# A helical minibinder against GTP-dependent dephospho-CoA kinase

A tyrosine on one helix of the target touches both helices of the starting design, a 67-residue minibinder. The target is GTP-dependent dephospho-CoA kinase from Ferroplasmaceae, and the site is a largely hydrophobic surface bordered by charged residues. Nothing here is measured in a laboratory: the structures are predicted, and each outcome is computed from the modelled interface.

Target sequence: MPLKLDRNIVIGSRERKYIQDFKYSLCSVDDIRELALKNKIISVGDVTTENLKNAGIKLNLQIVDLVTKRDGKRFMHEEGSITVSNPPGIISIDLMNKIYEFISTGVHGRIEVDGEEDLAVIPIIFYADKNTVIVYGVPDVGMAYIKVNDEIKERIKEMIMEMYRNEQ

Starting binder: QEISEAELERRIRRAERMLRRLERMIESIKENGGGNKEDYNFYIFLYFILSRVLQRLRRRRRRRRRR

In silico complex, binder last:
């Protein structure tokens, strides 16, 4: 019988050497509120998105999958949201295109992903400008942010190219 | 919704390569006395994101092999 795991990451030996650094990089809602004064905020994850919205923080783009539960209840669909399919382990072309549309037009939006939204952080960094902060949450651990800059964008370009280079 | 076994293996290998690259980048920054802390924090978080993705893919492969 396989061991049943909840939504938490199983901390393996590989991850253990970085876990302390991971915990030190976490941020609070108050940190994000301060950043929002001068930056666009993009959220990835059900819990993160809800926490930021409940704190009154304006979100330029919200990326969720509605699978996570809080107090036994799943997060709800919101009217006007765009639904995009994204199978596990990839970044679908449809997801990339919708993220690009929201970012390039600046229209506030919400993408509800049918599948997995974790990798959405990658195309967001690729397309976003320097005045963008991406907030990502790890369930039961906390949340962190990424402030977009040219060095991170170059690293993401390299990763995207590597993801697809040898899979013709 | 059901991907082929070959495609699942390709996605697993891709995630494994990306994790190894991230480990090298993280270790390089640590060897150079910490480097840019913002970039370091970014690589750490991306590492954990991809680790989660890989765990899910491997779980999916285990279920497929049992069927």
């Amino acid at each position: 019988m396989p061991l049943k795991l909840d939504r938490n990451i199983v901390i393996g030996s590989r991850e253990r050497k970085y876990i302390q650094d991971f915990k030190y990089s976490l941020c609070s809602v108050d940190d994000i509120r301060e950043l929002a004064l001068k930056n666009k905020i993009i959220s990835v994850g059900d819990v993160t998105t809800e926490n930021l919205k409940n704190a009154g923080i304006k979100l330029n783009l919200q990326i969720v999958d509605l699978v996570t539960k809080r107090d036994g209840k799943r997060f709800m669909h919101e009217e006007g949201s765009i639904t995009v399919s994204n199978p596990p382990g990839i970044i679908s072309i449809d997801l990339m295109n919708k993220i690009y549309e929201f970012i390039s037009t600046g229209v506030h939006g919400r993408i509800e992903v049918d599948g997995e939204e974790d990798l959405a952080v990658i195309p967001i960094i690729f397309y976003a400008d320097k005045n963008t902060v991406i907030v990502y949450g790890v369930p039961d651990v906390g949340m962190a942010y990424i402030k977009v800059n040219d060095e991170i964008k170059e690293r993401i370009k390299e990763m995207i190219m590597e993801m697809y280079r040898n899979e013709q | 919704q059901e991907i082929s076994e070959a495609e699942l293996e390709r996605r697993i290998r891709r995630a494994e390569r990306m994790l190894r690259r991230l480990e090298r980048m993280i270790e390089s920054i640590k060897e150079n006395g910490g480097g840019n802390k913002e970039d370091y924090n970014f690589y750490i978080f991306l590492y954990f994101i991809l680790s989660r993705v890989l765990q899910r893919l491997r779980r999916r492969r285990r279920r497929r092999r049992r069927r």

Each variant makes one or two swaps in the reference, meaning the best binder so far. Swaps lie in the binder's second helix unless stated otherwise.

## Around target Tyr18

The first swap, I44L, replaces an isoleucine resting against target Tyr18 and Phe22. It is predicted to improve binding and becomes the reference. Leu44 keeps both aromatic partners and also reaches target Asp21. Leucine branches farther from the backbone, which may suit both the helix and the space between the rings.

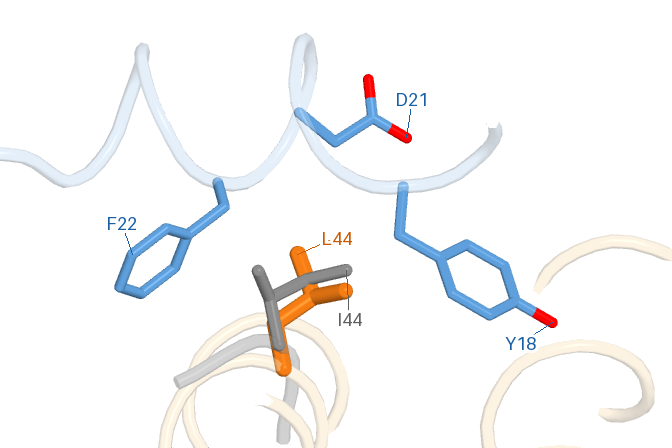
I44L beside target Tyr18, Asp21 and Phe22, with the old side chain gray, the new one orange and target residues blue. The close-ups each come from a single predicted structure, whose polar contacts are dashed; the text goes by what most predictions agree on, which may be fewer bonds.

Y47I changes a tyrosine lying against target Glu15 and Tyr18. This variant is a poorer predicted binder and is dropped. Ile47 retains only the Tyr18 contact, and binder Glu27 loses its hydrogen bond to that residue. The shorter side chain probably covers this target helix less well.

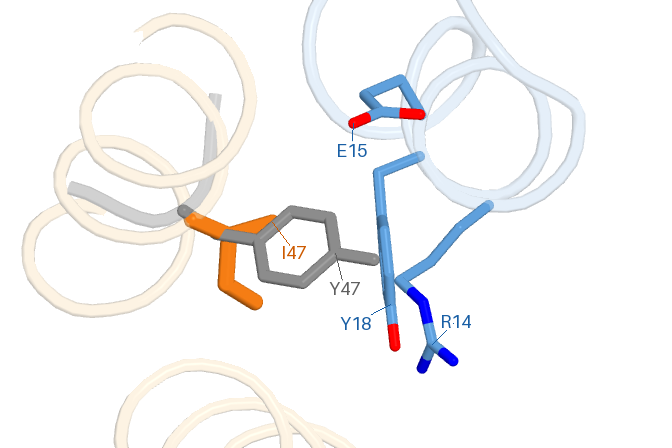
Y47I near target Arg14, Glu15 and Tyr18.

Y47L alters the same tyrosine, together with R21Q in the first helix, where the arginine forms a salt bridge with target Glu162. The pair scores far below the reference. The binder cannot be placed reliably, and the cost could come from losing the ring, the charge or both.

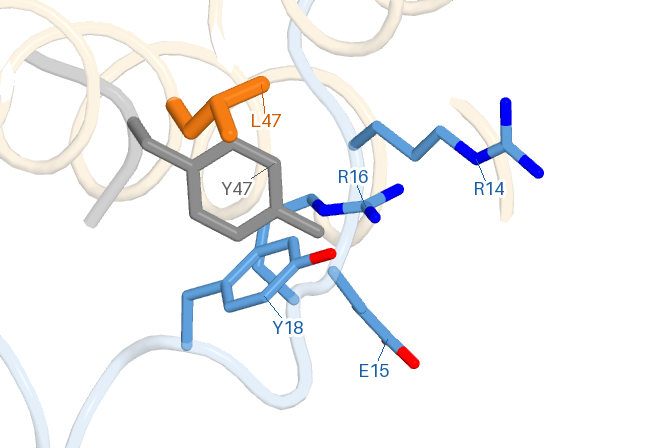
Y47L near target Arg14, Glu15 and Tyr18.

## The hydrophobic centre and its border

L46R puts arginine in place of a leucine touching target Met159. The swap is expected to hurt badly. No dependable arrangement of the complex emerges, but a charge would plausibly be hard to accommodate among these nonpolar side chains.

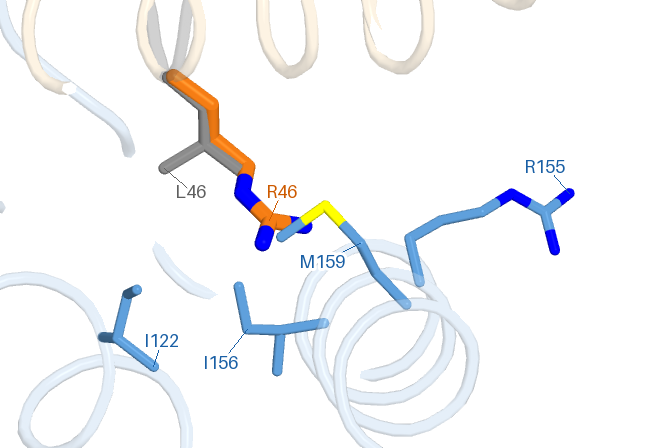
L46R laid onto the earlier design's pose, near target Ile122, Ile156 and Met159.

F45Y adds a hydroxyl to a ring surrounded by target Val121, Tyr136, Ala144, Tyr145 and Ile146. It is predicted to impair binding severely. The binder's position becomes uncertain, perhaps because this pocket offers the hydroxyl neither room nor a hydrogen-bond partner.

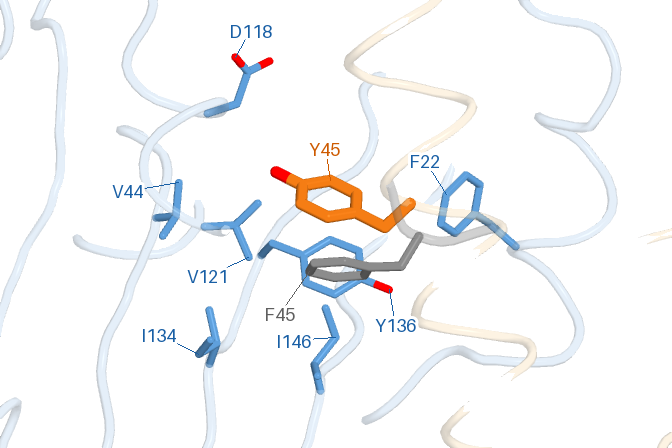
F45Y among target Phe22, Val121, Tyr136 and Ile146.

Binder Arg52 pairs with target Asp118 and leans on Pro139. With R52K, the variant scores about level with the reference, so arginine stays. Lysine preserves the salt bridge and touches target Ile9, suggesting that either positive side chain can serve.

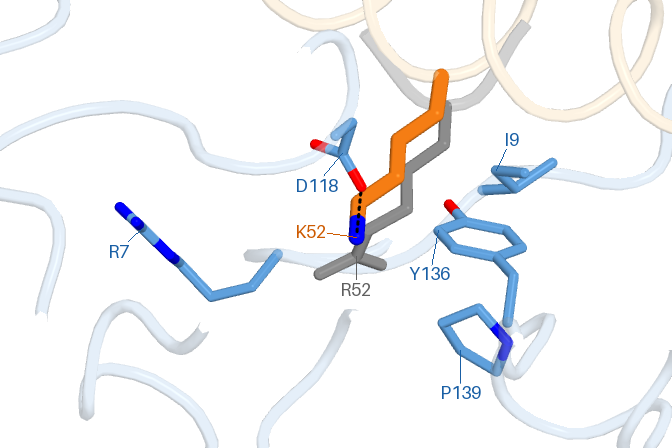
R52K near target Ile9, Asp118 and Pro139.

F42M exchanges a ring contacting target Ile146, Ile152, Arg155 and Ile156 for a flexible chain. Predicted binding hardly changes, and the swap is not kept. Met42 still meets Ile146 and Ile152, so an aromatic ring appears unnecessary here.

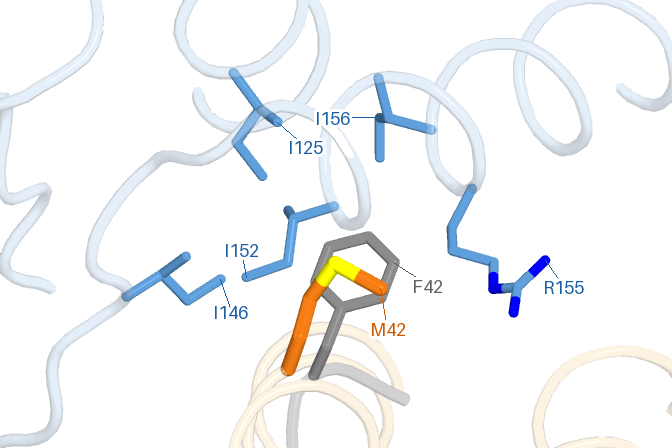
F42M beside target Ile146, Ile152 and Ile156.

## From target Ser25 to Ile152

One variant combines D39E and N41I. Binder Asp39 forms a salt bridge with target Arg155 near the negative Glu151, while binder Asn41 only grazes target Ile146. Together the swaps are expected to help, and both enter the reference. Glu39 hydrogen-bonds to target Asn149, though it remains near Glu151, and Ile41 lies against target Asp21, Phe22 and Ser25. The added packing and the hydrogen bond could each contribute.

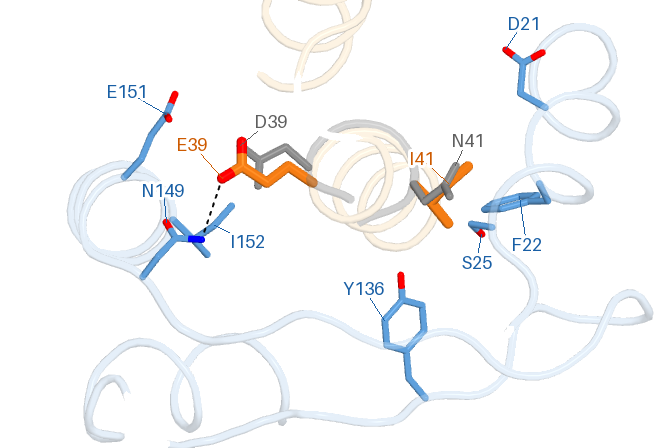
D39E and N41I, with the old binder laid onto the new pose, near target Phe22, Ser25, Asn149 and Glu151.

F42I replaces a phenylalanine that now touches target Val121, Ile125, Tyr136, Ile146 and Ile152, with a backbone hydrogen bond to Tyr136. The result is a much poorer predicted binder. Ile42 holds only the Ile152 contact. Since methionine is tolerated, the likely problem is isoleucine's branching next to the backbone rather than loss of the ring.

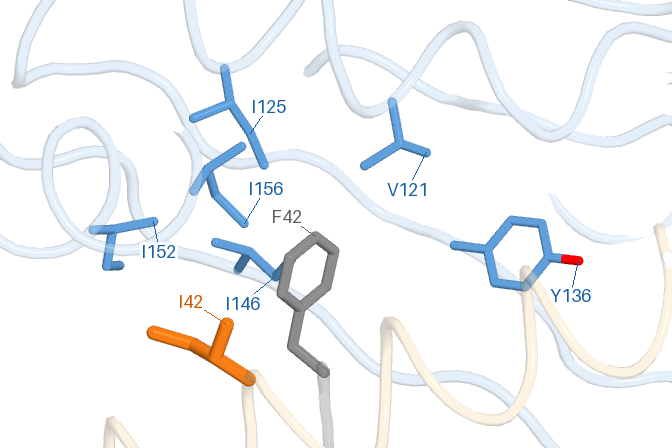
F42I among target Val121, Tyr136, Ile146 and Ile152.

E39L removes the glutamate that bonds to target Asn149 and sits near Glu151. It is expected to make little difference, and Glu39 remains. The binder shifts, Leu39 rests on Glu151, and binder Glu38 takes up a hydrogen bond to Asn149, which may compensate for the one lost.

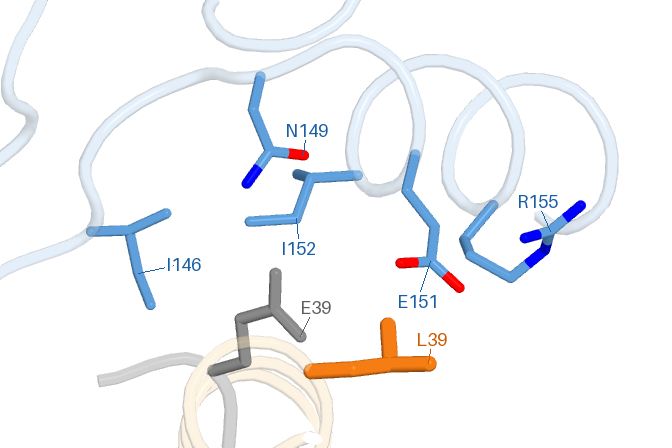
E39L near target Asn149, Glu151 and Ile152.

## The target's Pro88 loop and Tyr18 helix

L57V shortens a leucine that meets target Pro88. The variant scores below the reference and is set aside. Val57 still touches the proline, so the contacts do not explain the decline, although valine's weaker preference for helices might.

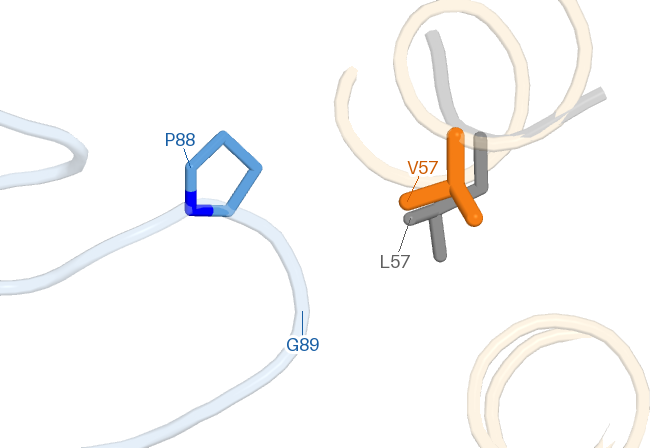
L57V beside target Pro88 and Gly89.

Binder Phe48 sits against target Ile11, Glu15, Ile19 and Phe22, and F48Y gives it a hydroxyl. Predicted binding stays much the same, leaving the reference as it is. Tyr48 contacts target Leu5 and Pro139 instead, apparently trading one patch for a comparable one.

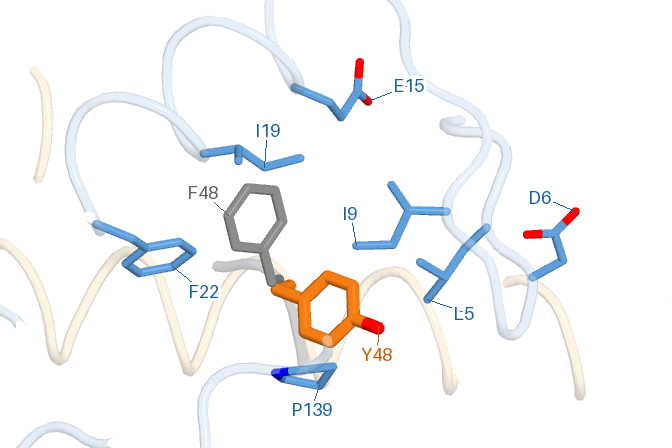
F48Y near target Leu5, Glu15, Phe22 and Pro139.

In the first helix, K30Y replaces a lysine that just brushes target Tyr18 and Asp21. The swap is expected neither to help nor to hurt and is not retained. Tyr30 gains contact with target Lys17, perhaps offset by the lost hydrogen bond between binder Glu27 and target Tyr18.

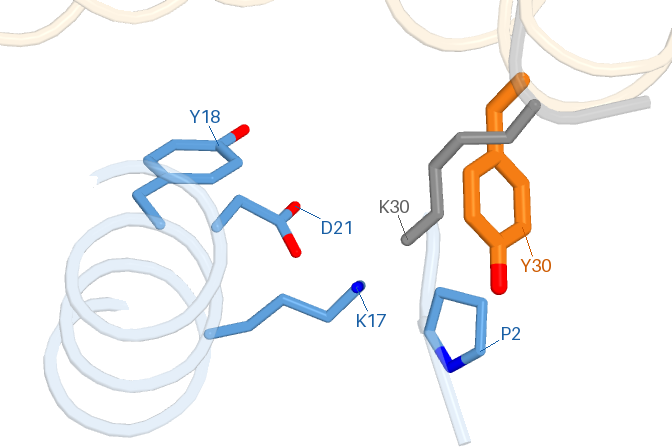
K30Y near target Lys17, Tyr18 and Asp21.

F48H and R56F together change the ring beside target Ile19 and Phe22 and an arginine paired with target Glu116. The variant scores close to the reference, and neither swap is carried forward. His48 meets target Pro139 and Phe56 meets target Pro88. Both positions seem adaptable, though opposing effects could be cancelling.

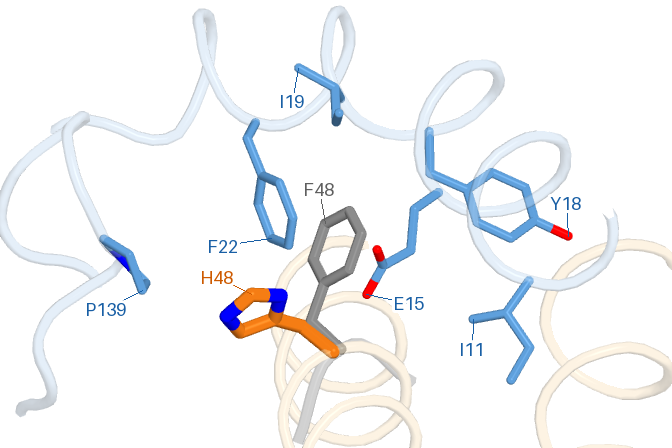
F48H near target Ile19, Phe22 and Pro139.

## The target's strands and flanking surfaces

F42L puts leucine in place of the ring lodged among target Val121, Ile125, Tyr136, Ile146 and Ile152. This variant is a better predicted binder and becomes the reference. Leu42 keeps the backbone hydrogen bond to Tyr136 and lies against Tyr136 and Ile146, while binder Phe45 gains contact with target Phe22. Leucine may let its neighbours settle, being smaller than phenylalanine, less flexible than methionine and, unlike isoleucine, unbranched next to the backbone.

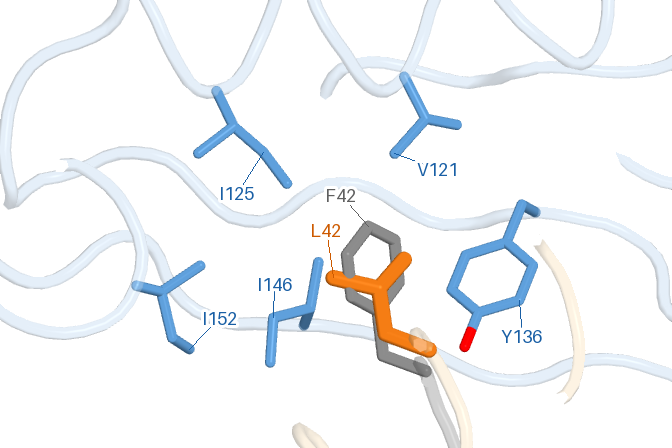
F42L among target Val121, Tyr136, Ile146 and Ile152.

E38S trims a glutamate that hydrogen-bonds to target Tyr145 and touches Ile146. Predicted binding is essentially unchanged, and Glu38 stays. Ser38 keeps only the Ile146 contact, suggesting that the hydrogen bond is dispensable.

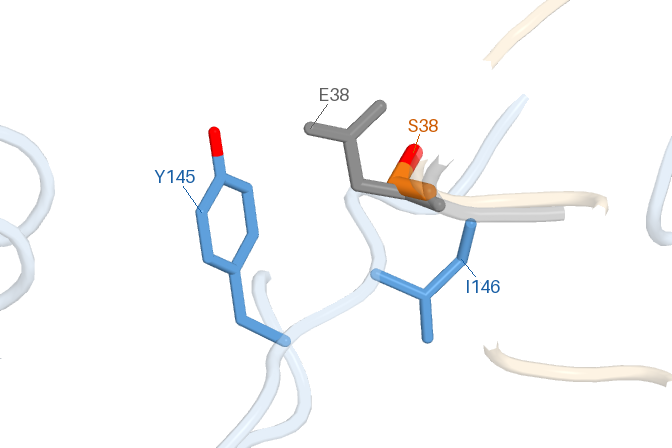
E38S beside target Tyr145 and Ile146.

Y43F removes the hydroxyl from a tyrosine in marginal contact with target Arg155. The variant scores on a par with the reference and is not adopted. Phe43 nestles against target Ile152, Arg155 and Met159, and the contacts leave it unclear why this extra packing brings no gain.

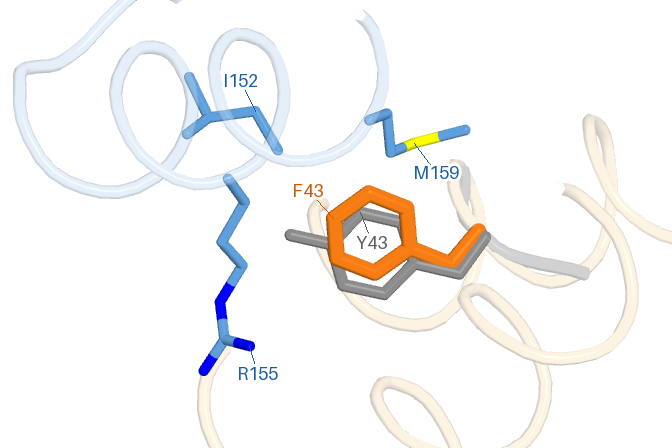
Y43F beside target Ile152, Arg155 and Met159.

E38S returns alongside I41Q, changing both the glutamate at target Tyr145 and the isoleucine on target Phe22 and Ser25. The combination is predicted to impair binding greatly. The binder shifts, Ser38 scarcely reaches the target, and Gln41 hydrogen-bonds to Ser25 but loses Phe22. Because E38S alone is neutral, losing the hydrophobic side chain at position 41 is the likelier cause, at least in this pairing.

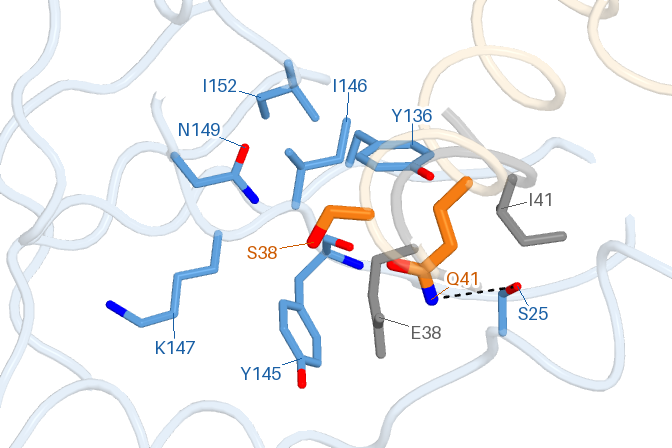
I41Q and E38S near target Ser25, Tyr145 and Ile146.

L22P changes a first-helix leucine touching target Met159, while R56L removes the salt bridge to target Glu116. These swaps are expected to hurt substantially, and neither is kept. Pro22 still contacts Met159, and Leu56 meets target Pro88. Proline's tendency to disrupt helices is a plausible cause, but neither swap is tested alone.

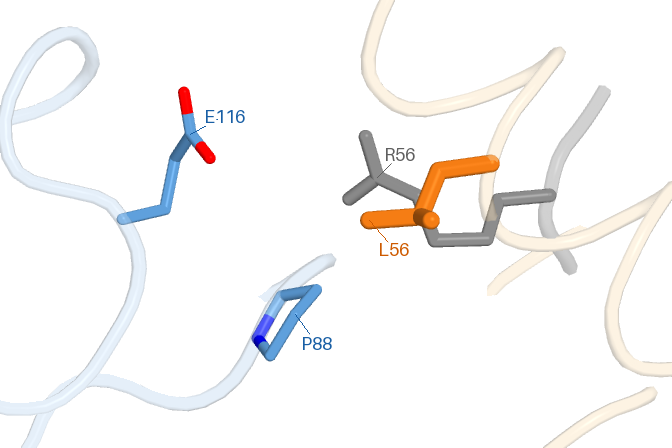
R56L near target Pro88 and Glu116.

## The interface as a whole

The best design carries D39E, N41I, F42L and I44L. It is a far better predicted binder than the starting design, and its interface is modelled with confidence.

Final binder: QEISEAELERRIRRAERMLRRLERMIESIKENGGGNKEEYILYLFLYFILSRVLQRLRRRRRRRRRR

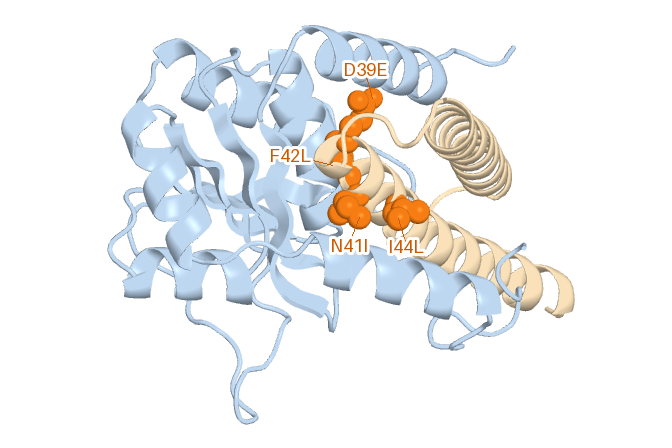
The final complex, with the target pale blue, the binder pale orange and the side chains changed by D39E, N41I, F42L and I44L as orange spheres.

The predictions favor a hydrophobic face on the binder's second helix. Ile41 and Leu44 cover target Phe22 and its neighbours, Leu42 fits against target Tyr136 and Ile146, and Tyr47 lies along target Tyr18. Phenylalanine is preferred to tyrosine at binder position 45, and leucine to the alternatives tried at 46 and 57. In the first helix, Met18, Leu22 and Met25 gather around target Met159.

Salt bridges border this core, including binder Arg21 with target Glu158 and binder Arg56 with target Glu116, though neither is shown to be essential. Binder positions 30, 38, 39, 43, 48 and 52 each accept a single swap with little predicted effect.

The predictions argue against a positive charge at binder position 46, a polar side chain at 41, branching next to the backbone at 42, 47 or 57, and probably proline within a helix. Overall, they favor nonpolar side chains of a well-matched shape at the centre and allow more freedom at the rim.